Substitutions in a nanobody against an archaeal AbrB/MazE/SpoVT family protein

The target, an AbrB/MazE/SpoVT family DNA-binding domain-containing protein from a Candidatus Aenigmatarchaeota archaeon: MKKSIKCDCGGRTAVTELEILPGLFSEGYKCQKCGDTEFTEEQMRSALKKKEKAIKLMVTRKLGRVGGSLVLRIPNSATKAMNLKSGKEVRILLESKKLIIEAVD

The starting binder, a 117-residue nanobody: DVQLVESGGGVVQPGGSLRLSCVASGYTSSIQIVGWYRQAPGKEREKVAHINSDGTTGYADSAKGRFTISRDESKNTVYLQMNSLRPEDTAAYYCRANTRYFGLKYWGQGTLVTVSS

This is the structural model for those sequences.
């Protein structure tokens, strides 16, 4: 088992916030020389708990159809969290199989 | 998931050169760092070189000036050009990818490099 303060490259690691999902961070170690990252067992348990909680907030919705167009009904929890209202503009970005919806301010 | 396949190993005389290839497949857009590692029989695995997604590189002292890591994004391939090879470079060489999220680590199966006269 590697010590948390030494990296395989010979560099030192430091405690920092590591990204575990887009925009979600958890404490871990990052090598100051090569950028490699590591979690201790306790840090990994904490990171997995944060990930599990975030995933429970994910929702699945079926697409509907209005006339000839497909529609996605945005769940209430998302509209409240993003302060979305009827008539508000959103920016839509396509990335692989993802539609990313951003509120326009 | 990311899969890595190394190739390019072989037997070469001291002073010779080899180019190792590491072809990535699967969710390659998740890769943040690719590194080359080596392990000689009876020794601990050591890092040789790495390349970050932004193109910056780093080398172990034993590799500086002799080895060059590079990437061809169109082929999802990372290369290790090894010049001025020495008998102490004899090892199994492994490619490793670290992902952007959670820092997950994926290893290839390795390719053998033997430097002997």
């Amino acid at each position: 088992m590697k010590k948390s303060i030494k990296c395989d490259c010979g560099g030192r690691t430091a405690v920092t916030e590591l990204e575990i999902l887009p925009g979600l961070f958890s404490e871990g170690y990052k090598c100051q020389k090569c950028g490699d990252t590591e979690f201790t067992e306790e840090q990994m348990r904490s990171a997995l708990k944060k990930k599990e909680k975030a995933i429970k907030l994910m929702v699945t919705r079926k697409l509907g159809r209005v006339g000839g167009s497909l529609v996605l009904r945005i769940p209430n929890s998302a509209t409240k969290a993003m302060n979305l209202k009827s008539g508000k503009e959103v920016r839509i970005l396509l990335e692989s199989k993802k539609l990313i919806i951003e509120a326009v301010d | 998931d990311v899969q890595l396949v190394e190739s390019g190993g072989g037997v070469v005389q001291p002073g010779g050169s080899l180019r190792l290839s590491c072809v990535a497949s699967g969710y390659t857009s998740s890769i943040q760092i690719v590194g080359w590692y080596r392990q000689a029989p009876g020794k601990e695995r050591e890092k040789v070189a790495h390349i970050n997604s932004d193109g910056t590189t780093g080398y172990a002292d034993s590799a500086k000036g002799r080895f060059t890591i590079s990437r061809d994004e169109s082929k999802n391939t990372v290369y290790l050009q090894m010049n001025s090879l020495r008998p102490e470079d004899t090892a199994a060489y492994y490619c490793r990818a670290n992902t952007r999220y959670f820092g997950l680590k994926y290893w290839g199966q390795g390719t053998l490099v033997t430097v002997s006269s």

The site combined strands, loops and a helical patch. In the binder's CDR3, Tyr101 lay against target residues Glu19 to Pro22, while Phe102 reached toward the helical patch. Binder Arg96 and Asn98 engaged target Asp36, and binder Lys105 held target Thr37 and Glu38. Outside CDR3, binder Ile33 and His50 rested on target Gly35 and Cys34, respectively.

All structures were computed, so every effect on binding is a prediction rather than a measurement. Numbering is sequential along each chain, not an antibody scheme, and all substitutions were in the binder.

Design 1. F102M gave a better predicted binder than the start and became the current lead. Met102 kept the backbone hydrogen bond to target Glu19 and the packing against Ile20, Met44, Ala47, Leu48 and Lys51. A flexible side chain may have fitted this largely hydrophobic patch better than a rigid ring. Binder framework residue Tyr37 also gained contact with target Asp8.

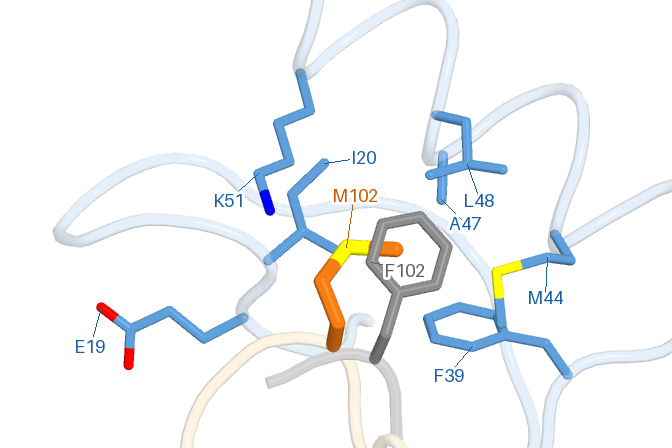
F102M beside target Ile20, Met44, Ala47, Leu48 and Lys51, with the old side chain gray, the new one orange and target residues blue. Each close-up shows one of several predicted models, with close polar atoms joined by dashes; the text counts only contacts that most of the models share.

Design 2. S29D left predicted binding about the same, so the current lead stayed. Ser29 in CDR1 had only grazed target Glu95, and aspartate found no lasting partner, suggesting that this position contributed little.

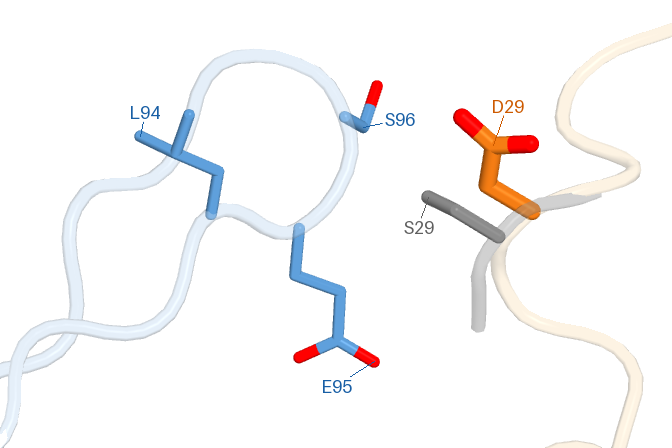
S29D with target Leu94, Glu95 and Ser96.

Design 3. N98E made a better predicted binder and was kept. Asn98 had hydrogen-bonded to target Asp36, whereas the longer glutamate bonded to the backbone and side chain of Thr37. This put its negative charge near Asp36, but the binder framework also gained interactions: Tyr37 hydrogen-bonded to Asp36, Lys47 formed a salt bridge with it, and Arg45 paired with target Asp8. Together these probably outweighed the repulsion.

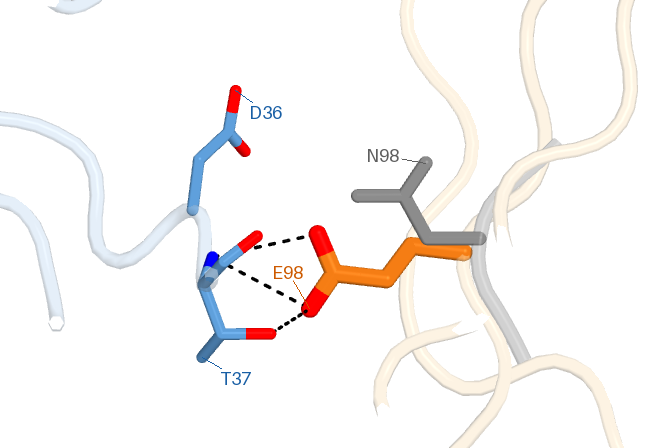
N98E with target Asp36 and Thr37.

Design 4. K105I produced a far poorer predicted binder than the current lead and was dropped. Lys105 had supplied a hydrogen bond to the target's Thr37 backbone and a salt bridge to Glu38. An isoleucine side chain can provide neither, which may be why the complex could no longer be modelled reliably.

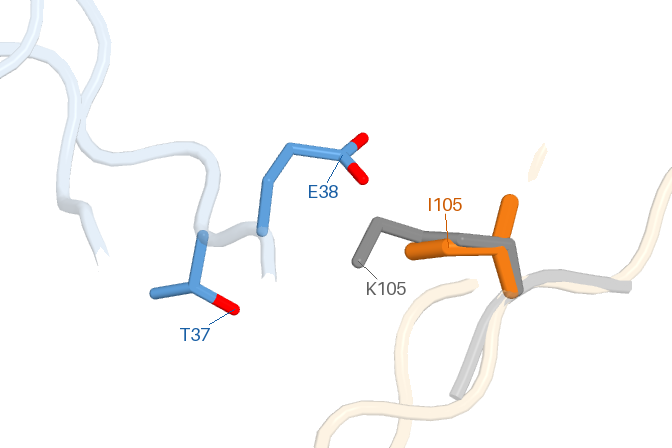
K105I laid onto the earlier design's pose, with target Thr37 and Glu38.

Design 5. With Y101V, the nanobody was a poorer predicted binder, and tyrosine stayed. Valine still touched target Glu19, Ile20 and Leu21 but no longer reached Pro22, and neighbouring binder Met102 lost target Ala47 and Leu48. Binder Ile33 gained packing on target Gly35, apparently too little compensation. The short, branched side chain seemed to cover this surface less well.

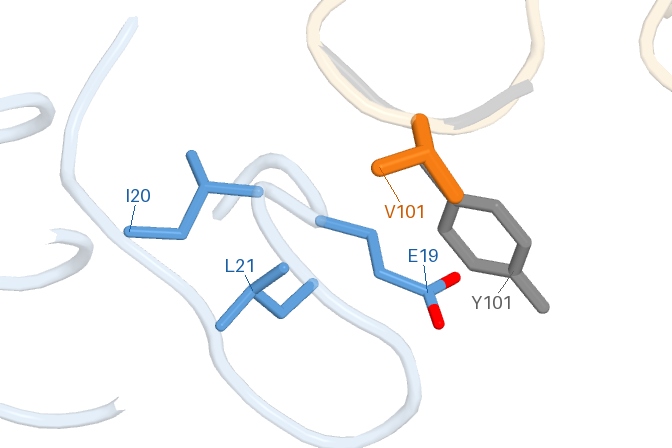
Y101V with target Glu19, Ile20 and Leu21, the old binder laid onto the new pose.

Design 6. I33P/E98D was a much poorer predicted binder and was discarded. No dependable binding arrangement emerged. The shorter aspartate may have fallen short of target Thr37 while still repelling Asp36. Binder Ile33 had only brushed target Gly35 and Asp36, but proline could have distorted CDR1. The two effects could not be separated.

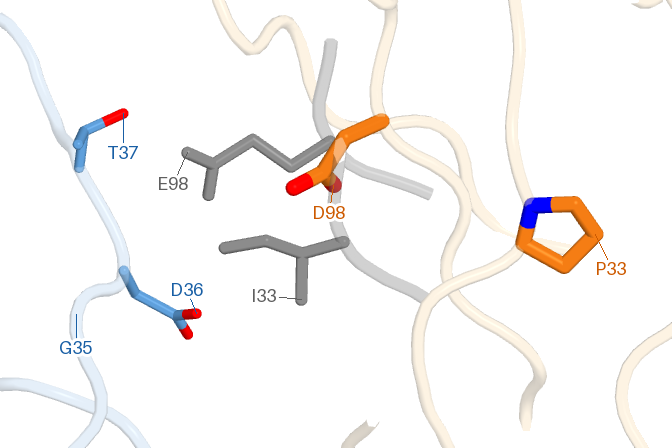
I33P/E98D superimposed on the earlier design's pose, with target Gly35, Asp36 and Thr37.

Design 7. G103A yielded a better predicted binder, making the current lead N98E/F102M/G103A. Glycine had made only marginal contact with target Thr37, while alanine packed against both Thr37 and Phe39. The added methyl group plausibly filled a small gap, and it may also have made CDR3 less flexible.

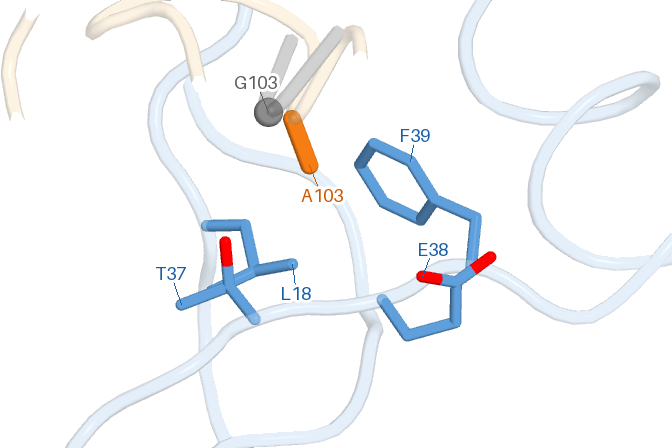
G103A with target Leu18, Thr37, Glu38 and Phe39, the old binder laid onto the new pose.

Design 8. Y27R/Y101P gave a far poorer predicted binder and was not kept. Its placement on the target was uncertain. Tyr27 in CDR1 had made no stable contact, whereas Tyr101 had covered target Glu19 to Pro22. Proline was therefore the likelier cause, since it removes the aromatic ring and constrains the backbone beside binder Met102, but it was not tested alone.

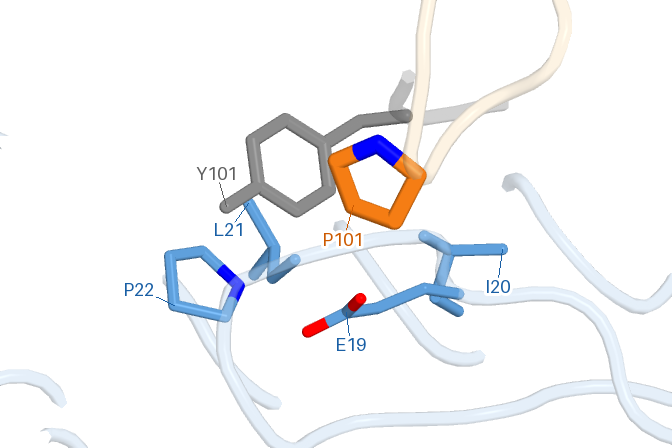
Y101P laid onto the earlier design's pose, with target Glu19 to Pro22.

Design 9. H50V resulted in a poorer predicted binder, so histidine remained. His50 in CDR2 had rested against target Cys34, and the smaller valine lost that contact. The backbone hydrogen bond between binder Lys47 and target Asp8 also disappeared, suggesting that histidine helped seat the adjacent framework against the target's loops.

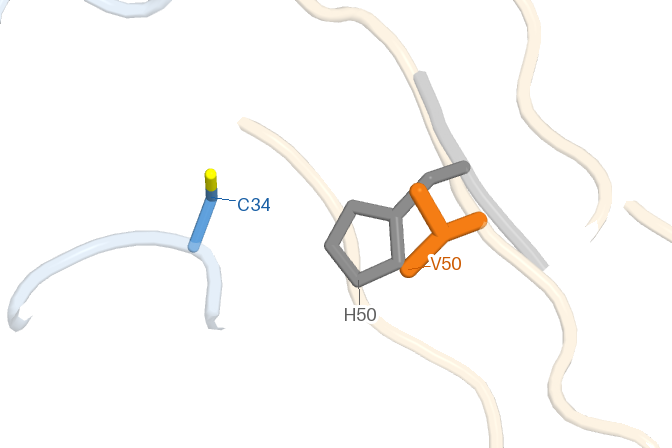
H50V with target Cys34.

Design 10. Y27S/Y101F was about as good a predicted binder as the current lead, which it did not replace. Phenylalanine preserved the packing along target Glu19 to Pro22, and binder position 27 remained without a steady partner. The hydroxyl of Tyr101 thus appeared dispensable.

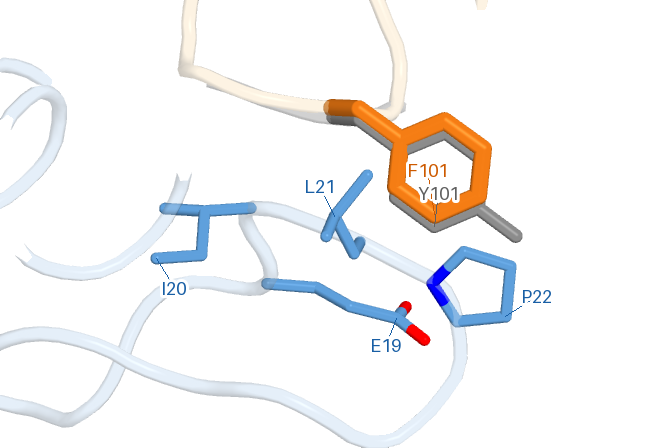
Y101F with target Glu19, Ile20, Leu21 and Pro22.

Design 11. S29G/K105R came out as a far poorer predicted binder and was dropped. Arg105 retained the hydrogen bond to the target's Thr37 backbone and the salt bridge to Glu38, even adding packing on Glu38. Binder position 29 had no stable contact before or after. Binder Lys47 lost its backbone bond to target Asp8, but the contacts hardly explained so large a decline.

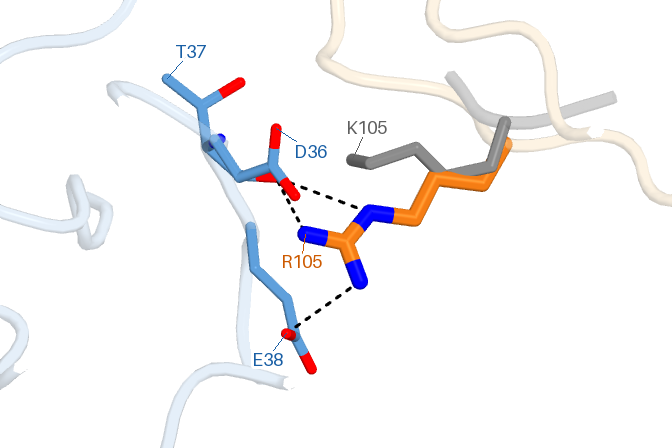
K105R with target Asp36, Thr37 and Glu38.

Design 12. S29G/Y101L made no appreciable difference to predicted binding, and the current lead stood. Leucine covered target Glu19 to Pro22 as tyrosine had, and binder Glu98 gained packing on target Asp36. Reach therefore seemed to matter more than aromaticity at position 101. Because S29G, still without a contact, was tolerated here, K105R became the likelier cause of the preceding decline.

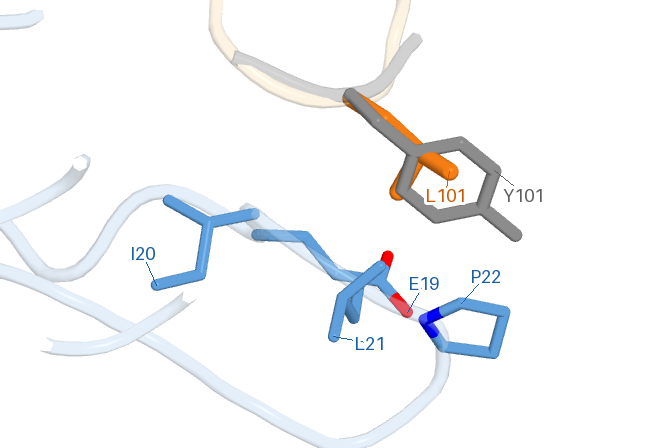
Y101L with target Glu19 to Pro22.

Design 13. R96G turned the current lead into a far poorer predicted binder and was rejected. Glycine removed the side chain that had formed a salt bridge with target Asp36, and no trustworthy complex was obtained. Arg96 may also have offset the repulsion between that aspartate and binder Glu98, or supported the base of CDR3.

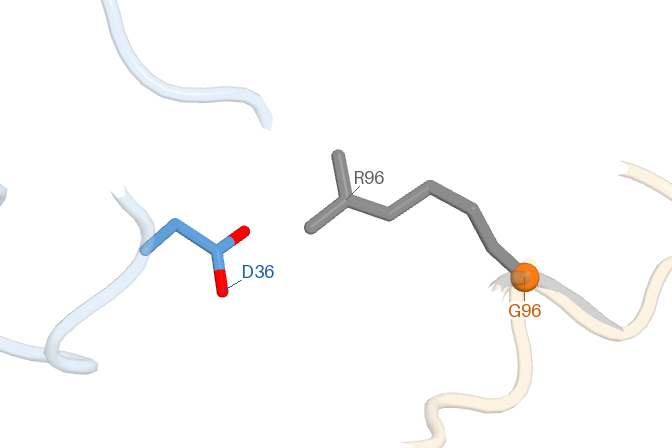
R96G placed on the earlier design's pose, with target Asp36.

Design 14. K105M was a much poorer predicted binder, so lysine stayed. The nanobody could not be placed with confidence. Methionine resembles lysine in length and flexibility but lacks the charged amine for bonding to target Thr37 and Glu38. Taken with the isoleucine and arginine designs, this suggested a need for both lysine's charge and its particular shape.

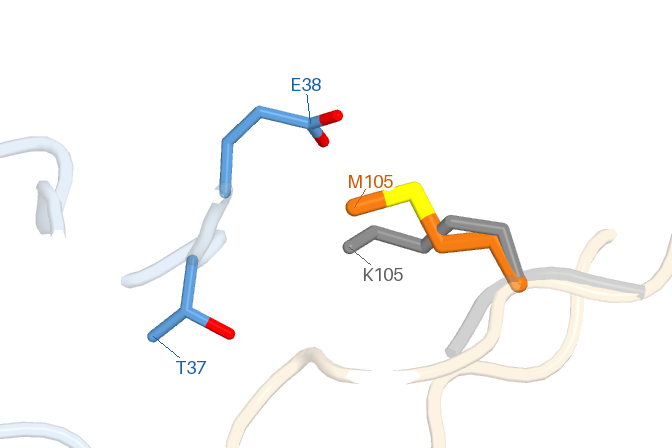
K105M laid onto the earlier design's pose, with target Thr37 and Glu38.

Design 15. I33V gave a comparable predicted binder and was not carried forward. Ile33 had only skimmed target Gly35 and Asp36, and valine made no persistent contact. Those glancing interactions apparently counted for little.

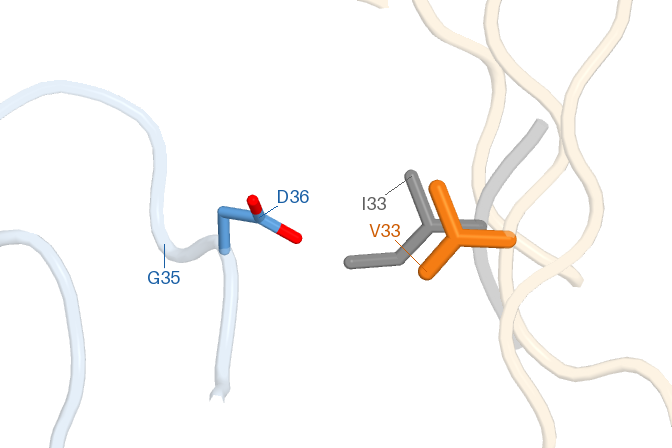
I33V with target Gly35 and Asp36.

Design 16. After Y27K, predicted binding was essentially unchanged, and the current lead remained. Neither residue engaged the target steadily. Tolerance of a positive charge here supported the inference that proline had caused the trouble in Y27R/Y101P.

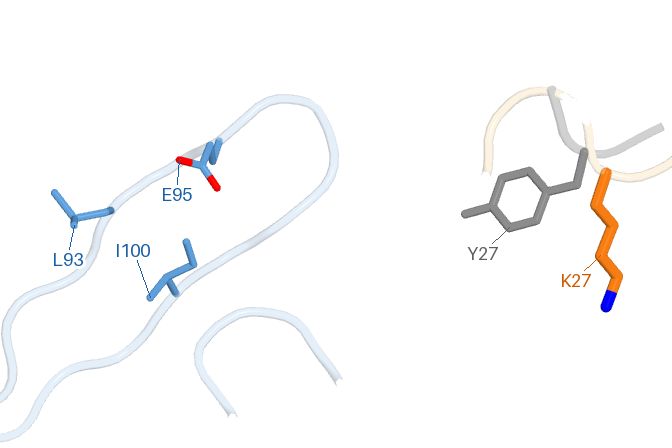
Y27K with target Leu93, Glu95 and Ile100.

Design 17. Q32R/N52K produced a better predicted binder and became the current lead. Neither original residue had held a steady contact. Now Arg32 in CDR1 hydrogen-bonded to the backbone of target Gly35, and Lys52 in CDR2 to that of Cys34. Long hydrogen-bond donors appeared to suit this stretch of backbone, even though Arg32 sat near the like-charged target Lys30. This design alone could not divide the credit.

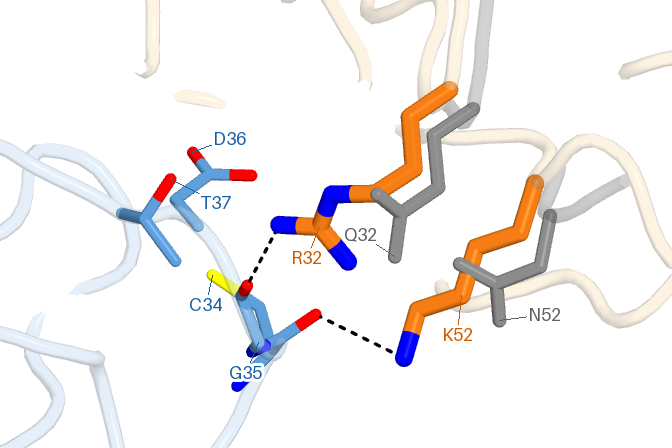
Q32R/N52K with target Cys34, Gly35, Asp36 and Thr37.

Design 18. R32M made a poorer predicted binder, and arginine was retained. Methionine removed the like-charge pairing with target Lys30 but lost the bond to Gly35, and binder Lys52 also lost its bond to target Cys34. Arg32 therefore seemed to contribute directly and perhaps to help position Lys52.

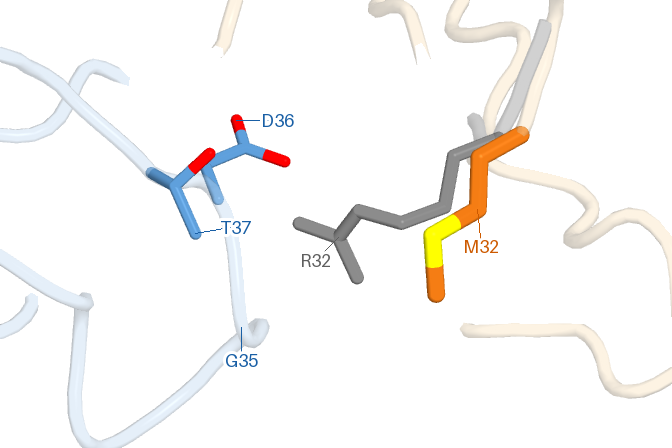
R32M with target Gly35, Asp36 and Thr37.

The best design overall was design 17, carrying Q32R/N52K/N98E/F102M/G103A. It was a far better predicted binder than the start, with a confidently modelled interface.

Its sequence: DVQLVESGGGVVQPGGSLRLSCVASGYTSSIRIVGWYRQAPGKEREKVAHIKSDGTTGYADSAKGRFTISRDESKNTVYLQMNSLRPEDTAAYYCRAETRYMALKYWGQGTLVTVSS

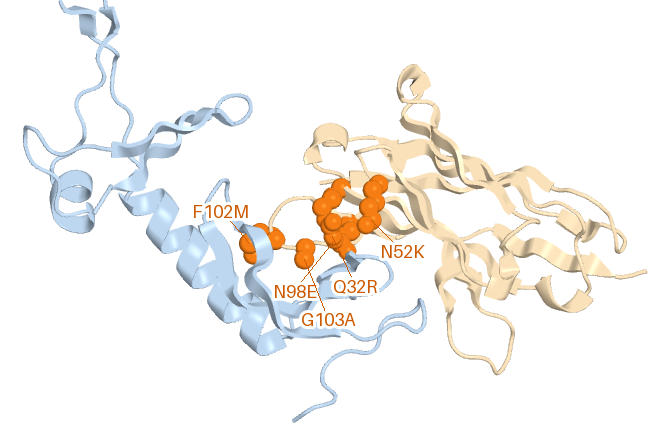
The whole final complex, with the target pale blue, the binder pale orange and side chains that differ from the start as orange spheres.

For this target, the predictions favored a polar network around its acidic residues. Binder Arg96 paired with target Asp36, binder Lys105 with target Glu38, and binder Glu98 bonded to target Thr37 between them. Framework Tyr37, Arg45 and Lys47 added contacts to target Asp8 and Asp36, although they were never varied. Around target Cys34 and Gly35, the favored binder residues were His50 for packing and the long donors Arg32 and Lys52 for backbone hydrogen bonds.

On the hydrophobic side, the predictions favored tyrosine, phenylalanine or leucine at binder position 101 to reach target Pro22, methionine at 102 against the helical patch, and alanine at 103 against target Thr37 and Phe39. They argued against removing binder Arg96 or Arg32, putting valine at 50 or 101, and replacing Lys105, probably even with arginine. Proline at 33 or 101 and aspartate at 98 also looked risky, though each appeared only alongside another substitution. Changes at positions 27 and 29 offered no predicted gain.